Nanobody variants against a DUF3168 domain-containing protein

The target is a DUF3168 domain-containing protein: MATQNNITQYAQAIQAQLTSIVTPVPVYQNFNRNFATEPKFITWQLRNVHQPVYTGSIQANKGIDRPIFQISIFTTQSSEGLTIANTIIQSLHGYSGLFGGATYGFYISKADVAFLYNSYDNTVGMSQVFMDCTLDIPA

The starting binder is a nanobody, numbered sequentially along its chain: EVQLVESGGGLVQPGRSLTLSCAASGFSSPINNGGWYRQAPGKQRELVAAILYENTIYADSVKGRFTISRDNAKNSIYLQMNSLRPEDTALYYCAAADQDTFLMYWGQGTQVTVSS

Folding the sequences together gives this model.
Amino acid sequence: MATQNNITQYAQAIQAQLTSIVTPVPVYQNFNRNFATEPKFITWQLRNVHQPVYTGSIQANKGIDRPIFQISIFTTQSSEGLTIANTIIQSLHGYSGLFGGATYGFYISKADVAFLYNSYDNTVGMSQVFMDCTLDIPA
Amino acid sequence: EVQLVESGGGLVQPGRSLTLSCAASGFSSPINNGGWYRQAPGKQRELVAAILYENTIYADSVKGRFTISRDNAKNSIYLQMNSLRPEDTALYYCAAADQDTFLMYWGQGTQVTVSS
Repeated sequence: MATQNNITQYAQAIQAQLTSIVTPVPVYQNFNRNFATEPKFITWQLRNVHQPVYTGSIQANKGIDRPIFQISIFTTQSSEGLTIANTIIQSLHGYSGLFGGATYGFYISKADVAFLYNSYDNTVGMSQVFMDCTLDIPA
Repeated sequence: EVQLVESGGGLVQPGRSLTLSCAASGFSSPINNGGWYRQAPGKQRELVAAILYENTIYADSVKGRFTISRDNAKNSIYLQMNSLRPEDTALYYCAAADQDTFLMYWGQGTQVTVSS
């Protein structure tokens, strides 16, 4: 059974891992219901699950799932957003090992965190920092 | 078995200071990140201060007055509260994550009341 695309497990692991890095800053999947009253929080969104495709093989290689998730950091002061971003980068970028803790976790060969940009979101009245994280899952 | 126990709350006059302590037990390693929330009656719980490894973050309403710190030898987090105001009256909770289970733990809370 080829169930390498276990999106539920990836989501649970991402939530647990980010929580462990940034507690007590709150972490939400996709959307924060309390965005109007919370001055500092993080959301994440699973963007896709990539596998490399190699031309010339009908047999799927032993593909490595590569989940990619976006991390969005919302703060009232941009310097605090960058501080949180640096904390996440220092913890995750280049990390190899158990991702997501004992309950939902799985081993990764590498986490690759990419800073995308920061901006101000007039809809929520907050500074935002955006990053992508790519996980390489060994076969 | 994992516990966070707050202490140091009390009744104080405006302008005075208090230090809150949060002692951790049963954690697998020293706390790298944790912090303080507070909840006043009828209000939502709000983040007051956080320490994330080497960095600190504060609610705008407490900047310049409150300082969070950590003592790894005592596995404790502290909140120094200076120039207290009546609006700081709340139940103050400590929170931290266990690095092994990735679960977030909360203390029982310690009451701070600022009144003349």

All structures and binding outcomes here are computed, not measured.

The first trial is F102H in CDR3, where the phenylalanine rests against target A16, Q17, S20, G100 and G101. With histidine in place, predicted binding is far better than at the start. The new ring keeps those contacts and adds hydrogen bonds to Q17 and S20, which probably explains the gain. This variant becomes the template, the best design so far and the base for further edits.

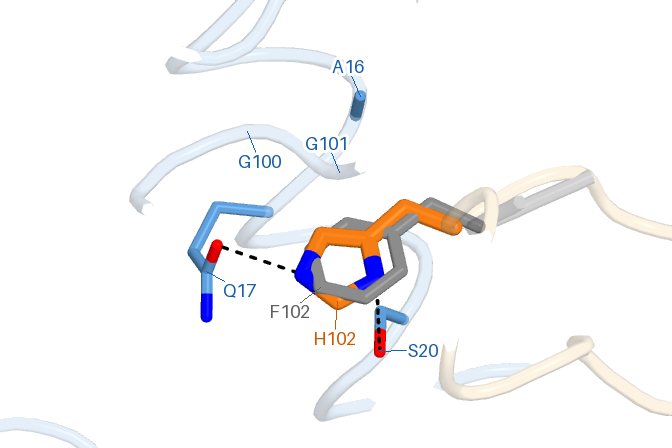
F102H is shown with the old side chain gray, the new one orange, and target A16, Q17, S20, G100 and G101 blue. Dashes in these pictures mark polar contacts in a single prediction; only those that persist from model to model count as bonds in the text.

D100E lengthens a CDR3 residue whose backbone hydrogen-bonds to that of target A102. The mutant should bind about as well as the template, which stays unchanged. The glutamate only grazes target G101 and A102, and binder K63 and M104 lose contacts with target Q77 and T19 respectively, apparently at little cost.

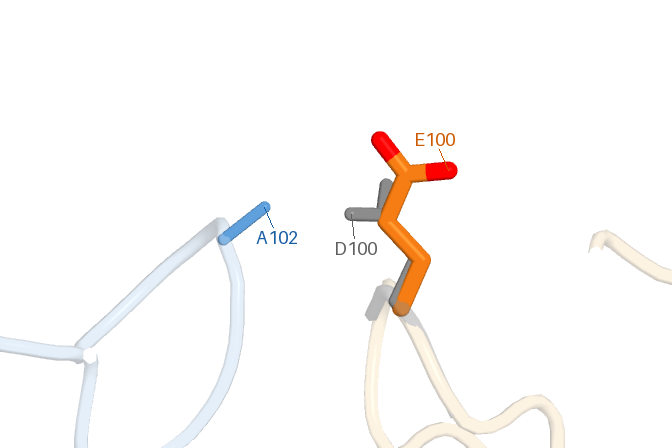
D100E is shown beside target A102.

I57Y replaces a CDR2 isoleucine lying against target K40 and I84. The predicted hold on the target is far looser. No reliable bound structure emerges, perhaps because the tyrosine ring is too large for the site.

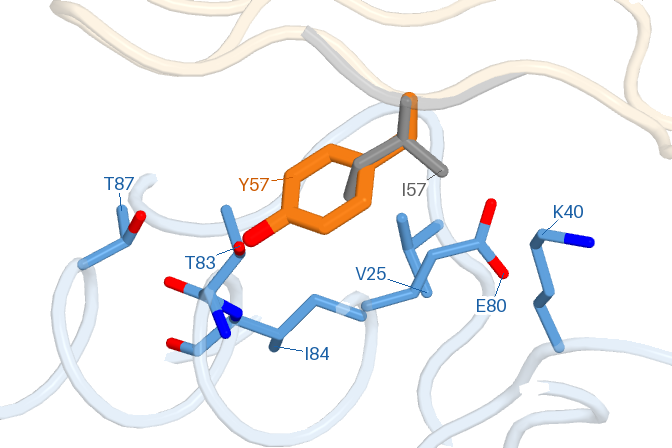
I57Y is laid onto the template's pose near target K40, E80, T83 and I84.

H102Y replaces the histidine that hydrogen-bonds to target Q17 and S20. This binder is likely weaker than the template. Tyrosine touches the same residues but makes neither bond, suggesting that its hydroxyl cannot stand in for the ring nitrogens.

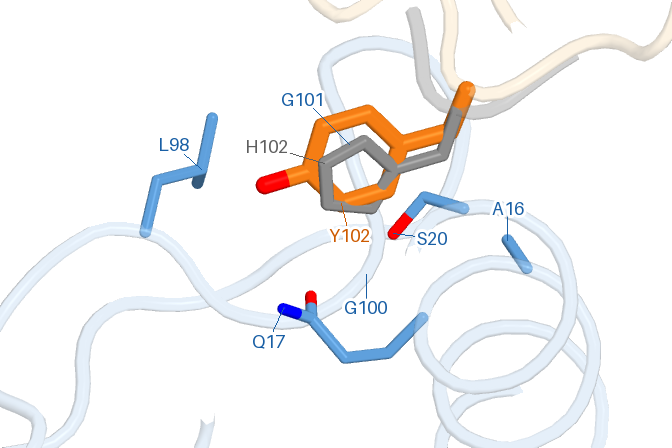
H102Y is shown with target A16, Q17, S20, G100 and G101.

G34S adds a side chain in CDR1, where the glycine forms a backbone hydrogen bond with target T23. The variant is predicted to engage far less tightly than the template. It cannot be placed with confidence, and the close approach of the two backbones may leave room only for glycine.

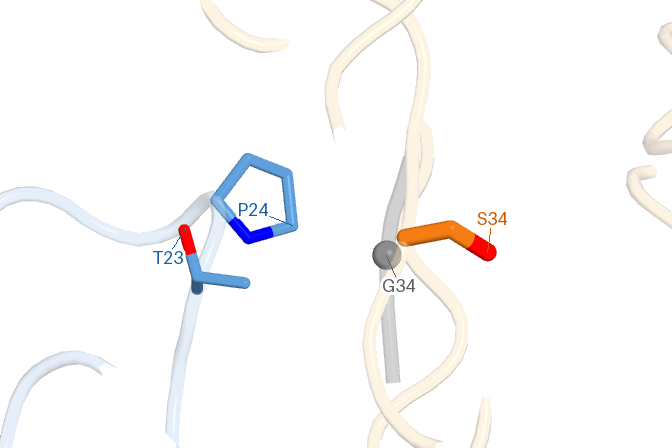
G34S is shown beside target T23 and P24.

L52F enlarges a CDR2 leucine that contacts target V22. With phenylalanine there, modelled binding is far worse. The ring reaches target V25 and T87 as well as V22, so the contacts alone do not explain the loss.

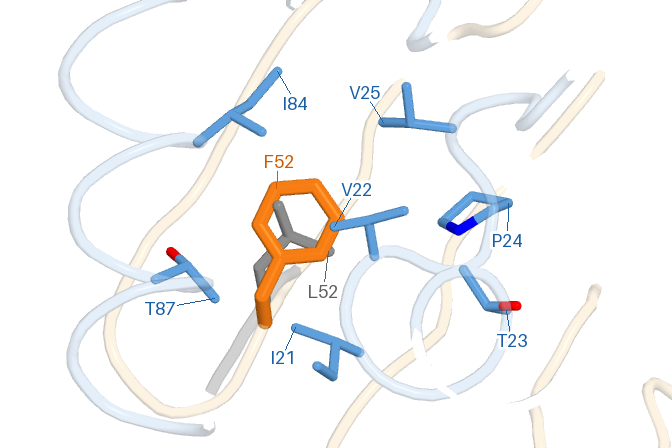
L52F is shown among target residues including V22, V25 and T87.

M104F replaces a CDR3 methionine lying along target T19, T23 and P24. The mutant should bind far less avidly than the template. Its binding mode is uncertain, but a rigid ring may fail to follow a surface that flexible methionine fits.

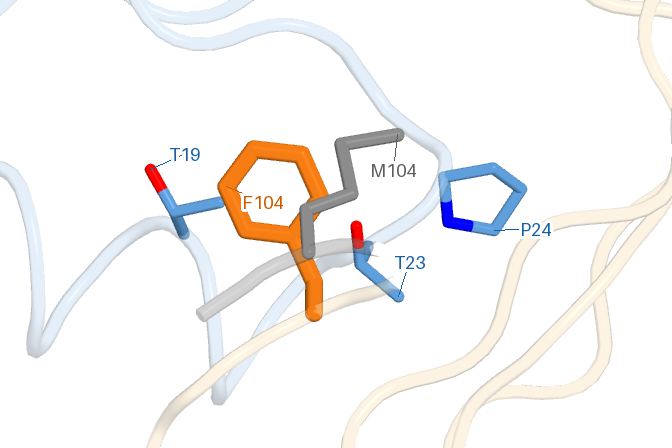
M104F is shown with target T19, T23 and P24.

Q99S shortens a CDR3 glutamine that only brushes target S20 in the template. The expected effect is a far looser hold. No dependable complex results, and so slight a contact hardly explains it. In the starting design the glutamine hydrogen-bonds to the S20 backbone, so its reach may matter.

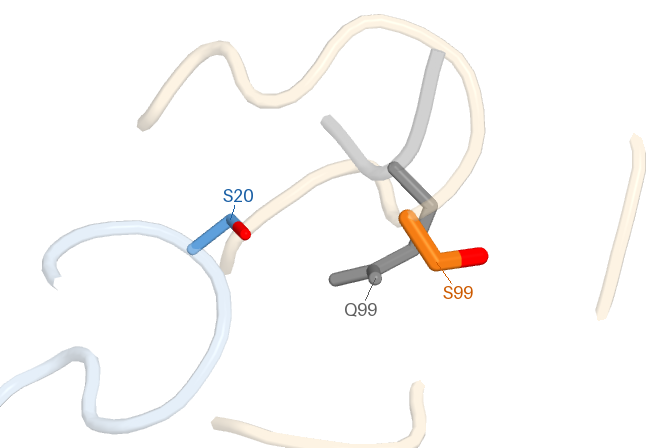
Q99S is shown beside target S20.

T101Y changes a CDR3 threonine that skims the target loop from G100 to T103. Binding is likely far weaker than the template's. The variant has no trustworthy placement, possibly because a large ring crowds the meeting of the two loops.

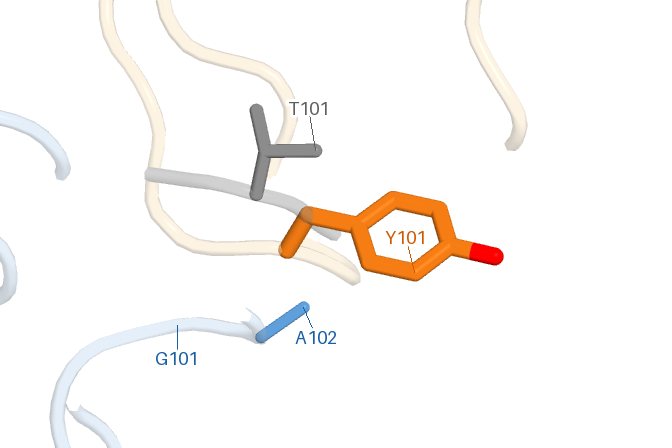
T101Y is shown with target G101 and A102.

A50Y replaces a CDR2 alanine seated against target P24. The binder bearing it is predicted to engage far less tightly. No convincing pose is found, and the tyrosine probably claims space that the proline needs.

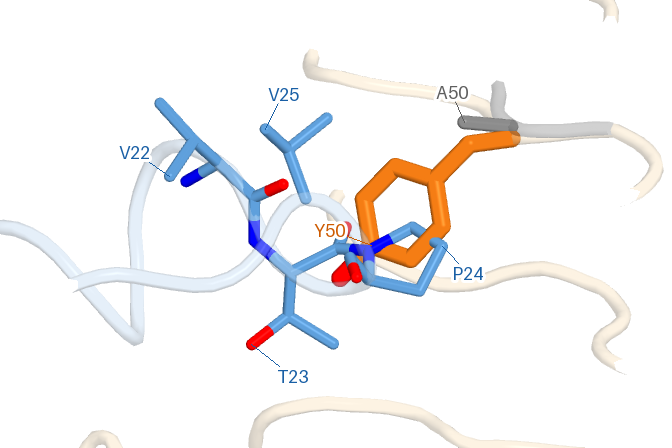
A50Y is laid onto the template's pose beside target V22, T23, P24 and V25.

A95S adds a hydroxyl to a CDR3 alanine in light contact with target T23 and P24. With serine in place, computed binding is far worse. Those light contacts persist, while binder D60 loses both a hydrogen bond to target T76 and an unfavorable approach to target E80. These mixed changes give no clear explanation, though burying a hydroxyl near the proline could be costly.

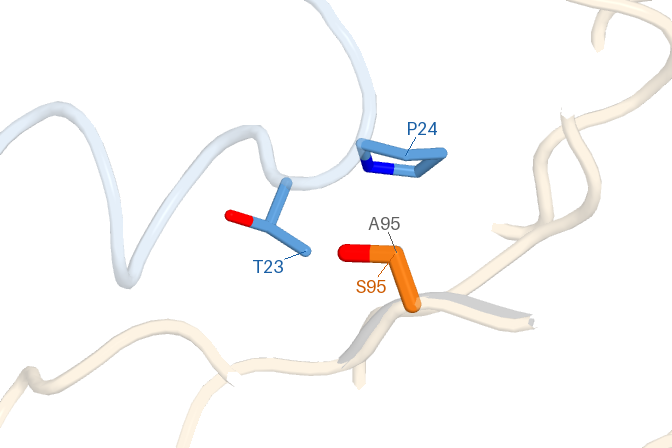
A95S is shown with target T23 and P24.

A50L puts leucine in place of the alanine against target P24. This mutant should bind far less avidly than the template. Its position on the target is unresolved, and since both an aliphatic and an aromatic replacement fare badly, size is the likely problem.

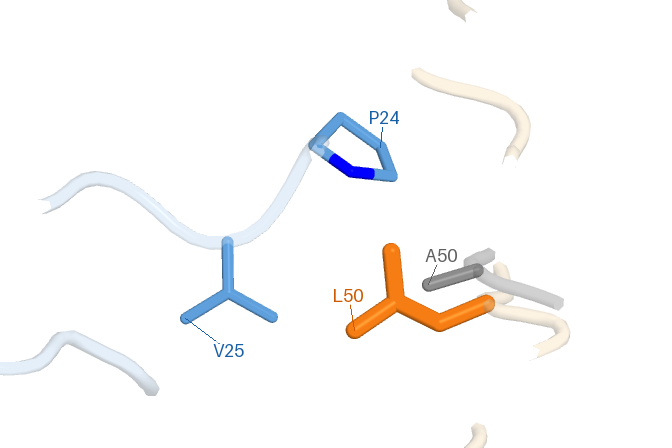
A50L is shown beside target P24 and V25.

N33S shortens a CDR1 asparagine that hydrogen-bonds to the backbone of target S20 and I21. The predicted hold is tighter, and N33S/F102H becomes the template. Serine keeps the I21 bond and touches target T23, while binder Y53 gains contact with I21. Binder L47 loses target V25, and binder D60 loses its bond to target T76 and its proximity to the like-charged E80. The smaller residue may let the binder settle better around I21.

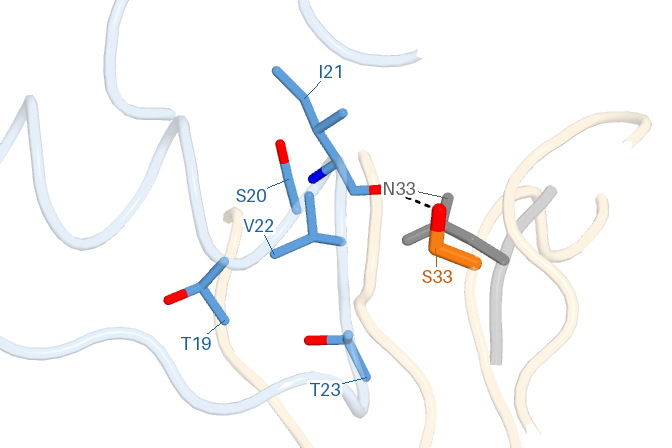
N33S is shown with target T19, S20, I21, V22 and T23.

G35V puts a branched side chain on a CDR1 glycine that just reaches target P24. The binder is likely far weaker than the template. No reliable complex is obtained, plausibly because valine intrudes on the proline's space.

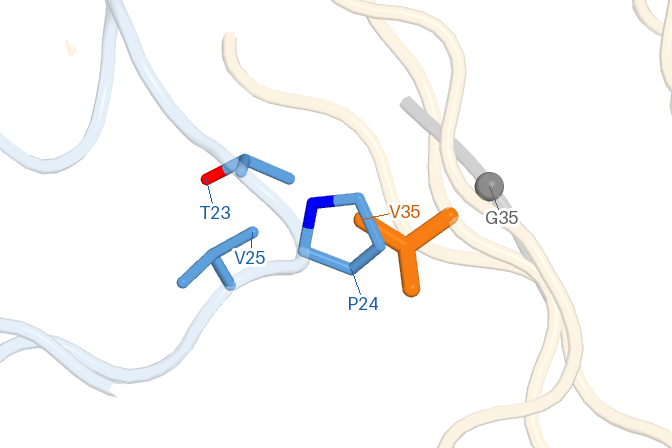
G35V is laid onto the template's pose near target T23, P24 and V25.

N55T replaces a CDR2 asparagine that touches target T83 and hydrogen-bonds to T87. The variant is expected to engage about as tightly as the template and is not carried forward. Threonine preserves both interactions. Elsewhere, binder S33 and H102 gain bonds to the target backbone and binder I57 reaches target E80, perhaps offsetting a lost salt bridge between binder K63 and E80.

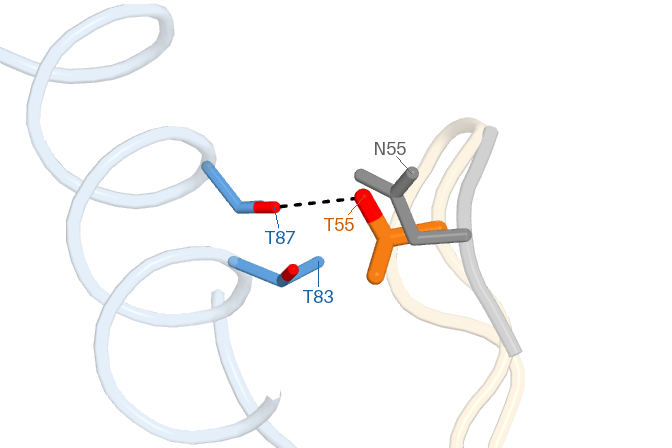
N55T is shown beside target T83 and T87.

I57L shifts the branch point of the side chain against target K40 and I84. With leucine in place, predicted binding improves, and the edit joins the template. Leucine keeps both contacts and adds target E80, while binder L47 regains target V25. Its shape seems to fit better without added bulk.

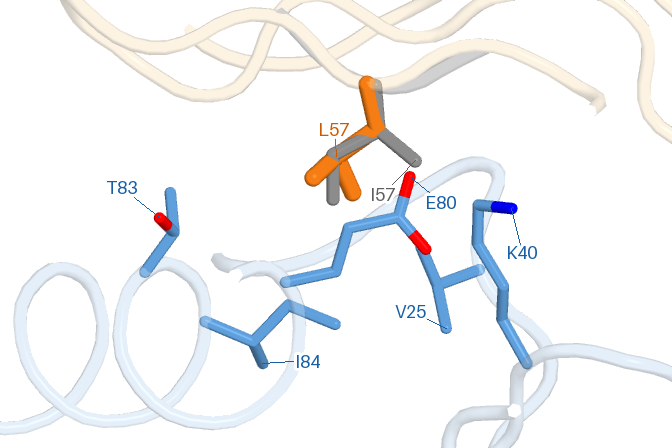
I57L is shown with target V25, K40, E80, T83 and I84.

G35M places a long, flexible side chain on the glycine bordering target P24. The mutant should bind far less avidly than the template. Like the valine variant, it cannot be placed reliably, which suggests a lack of room whatever the branching.

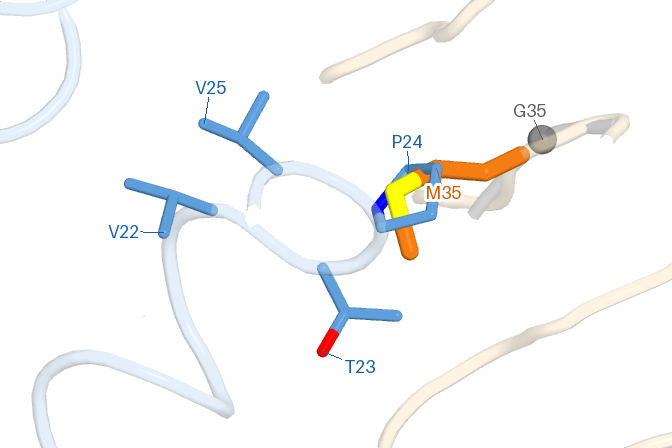
G35M is laid onto the template's pose beside target V22, T23, P24 and V25.

The best design of the series is N33S/I57L/F102H, which has a confidently modelled interface and is predicted to bind far better than the start.

Its sequence is: EVQLVESGGGLVQPGRSLTLSCAASGFSSPINSGGWYRQAPGKQRELVAAILYENTLYADSVKGRFTISRDNAKNSIYLQMNSLRPEDTALYYCAAADQDTHLMYWGQGTQVTVSS

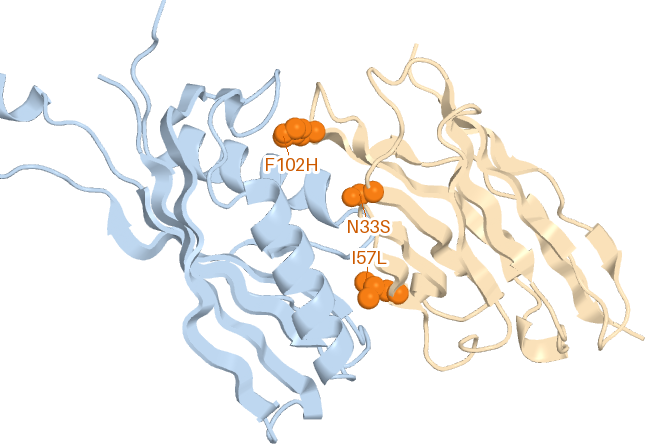
The final complex is shown with the target pale blue, the binder pale orange and the side chains of N33S/I57L/F102H as orange spheres.

The predictions favor a binder that leaves room for target T23 and P24. That means glycine at binder positions 34 and 35 and alanine at 50 and 95, with framework Y37 and L47 against the proline. Along the adjoining target helix they favor well-placed polar groups: a small serine at binder position 33 for the I21 backbone, a long glutamine at 99 near S20, and histidine at 102, which bonds to Q17 and outranks both phenylalanine and tyrosine.

For packing, the predictions prefer non-aromatic side chains: binder L52 on target V22, binder L57 among target K40, E80 and I84, and binder M104 along target T19 and T23. Binder position 55 accepts asparagine or threonine, either bonding to target T87, and position 100 accepts either acidic residue. The edits to avoid are added bulk or a hydroxyl around target P24, shortening binder Q99 to serine, and aromatic rings at binder positions 52, 57, 101 and 104.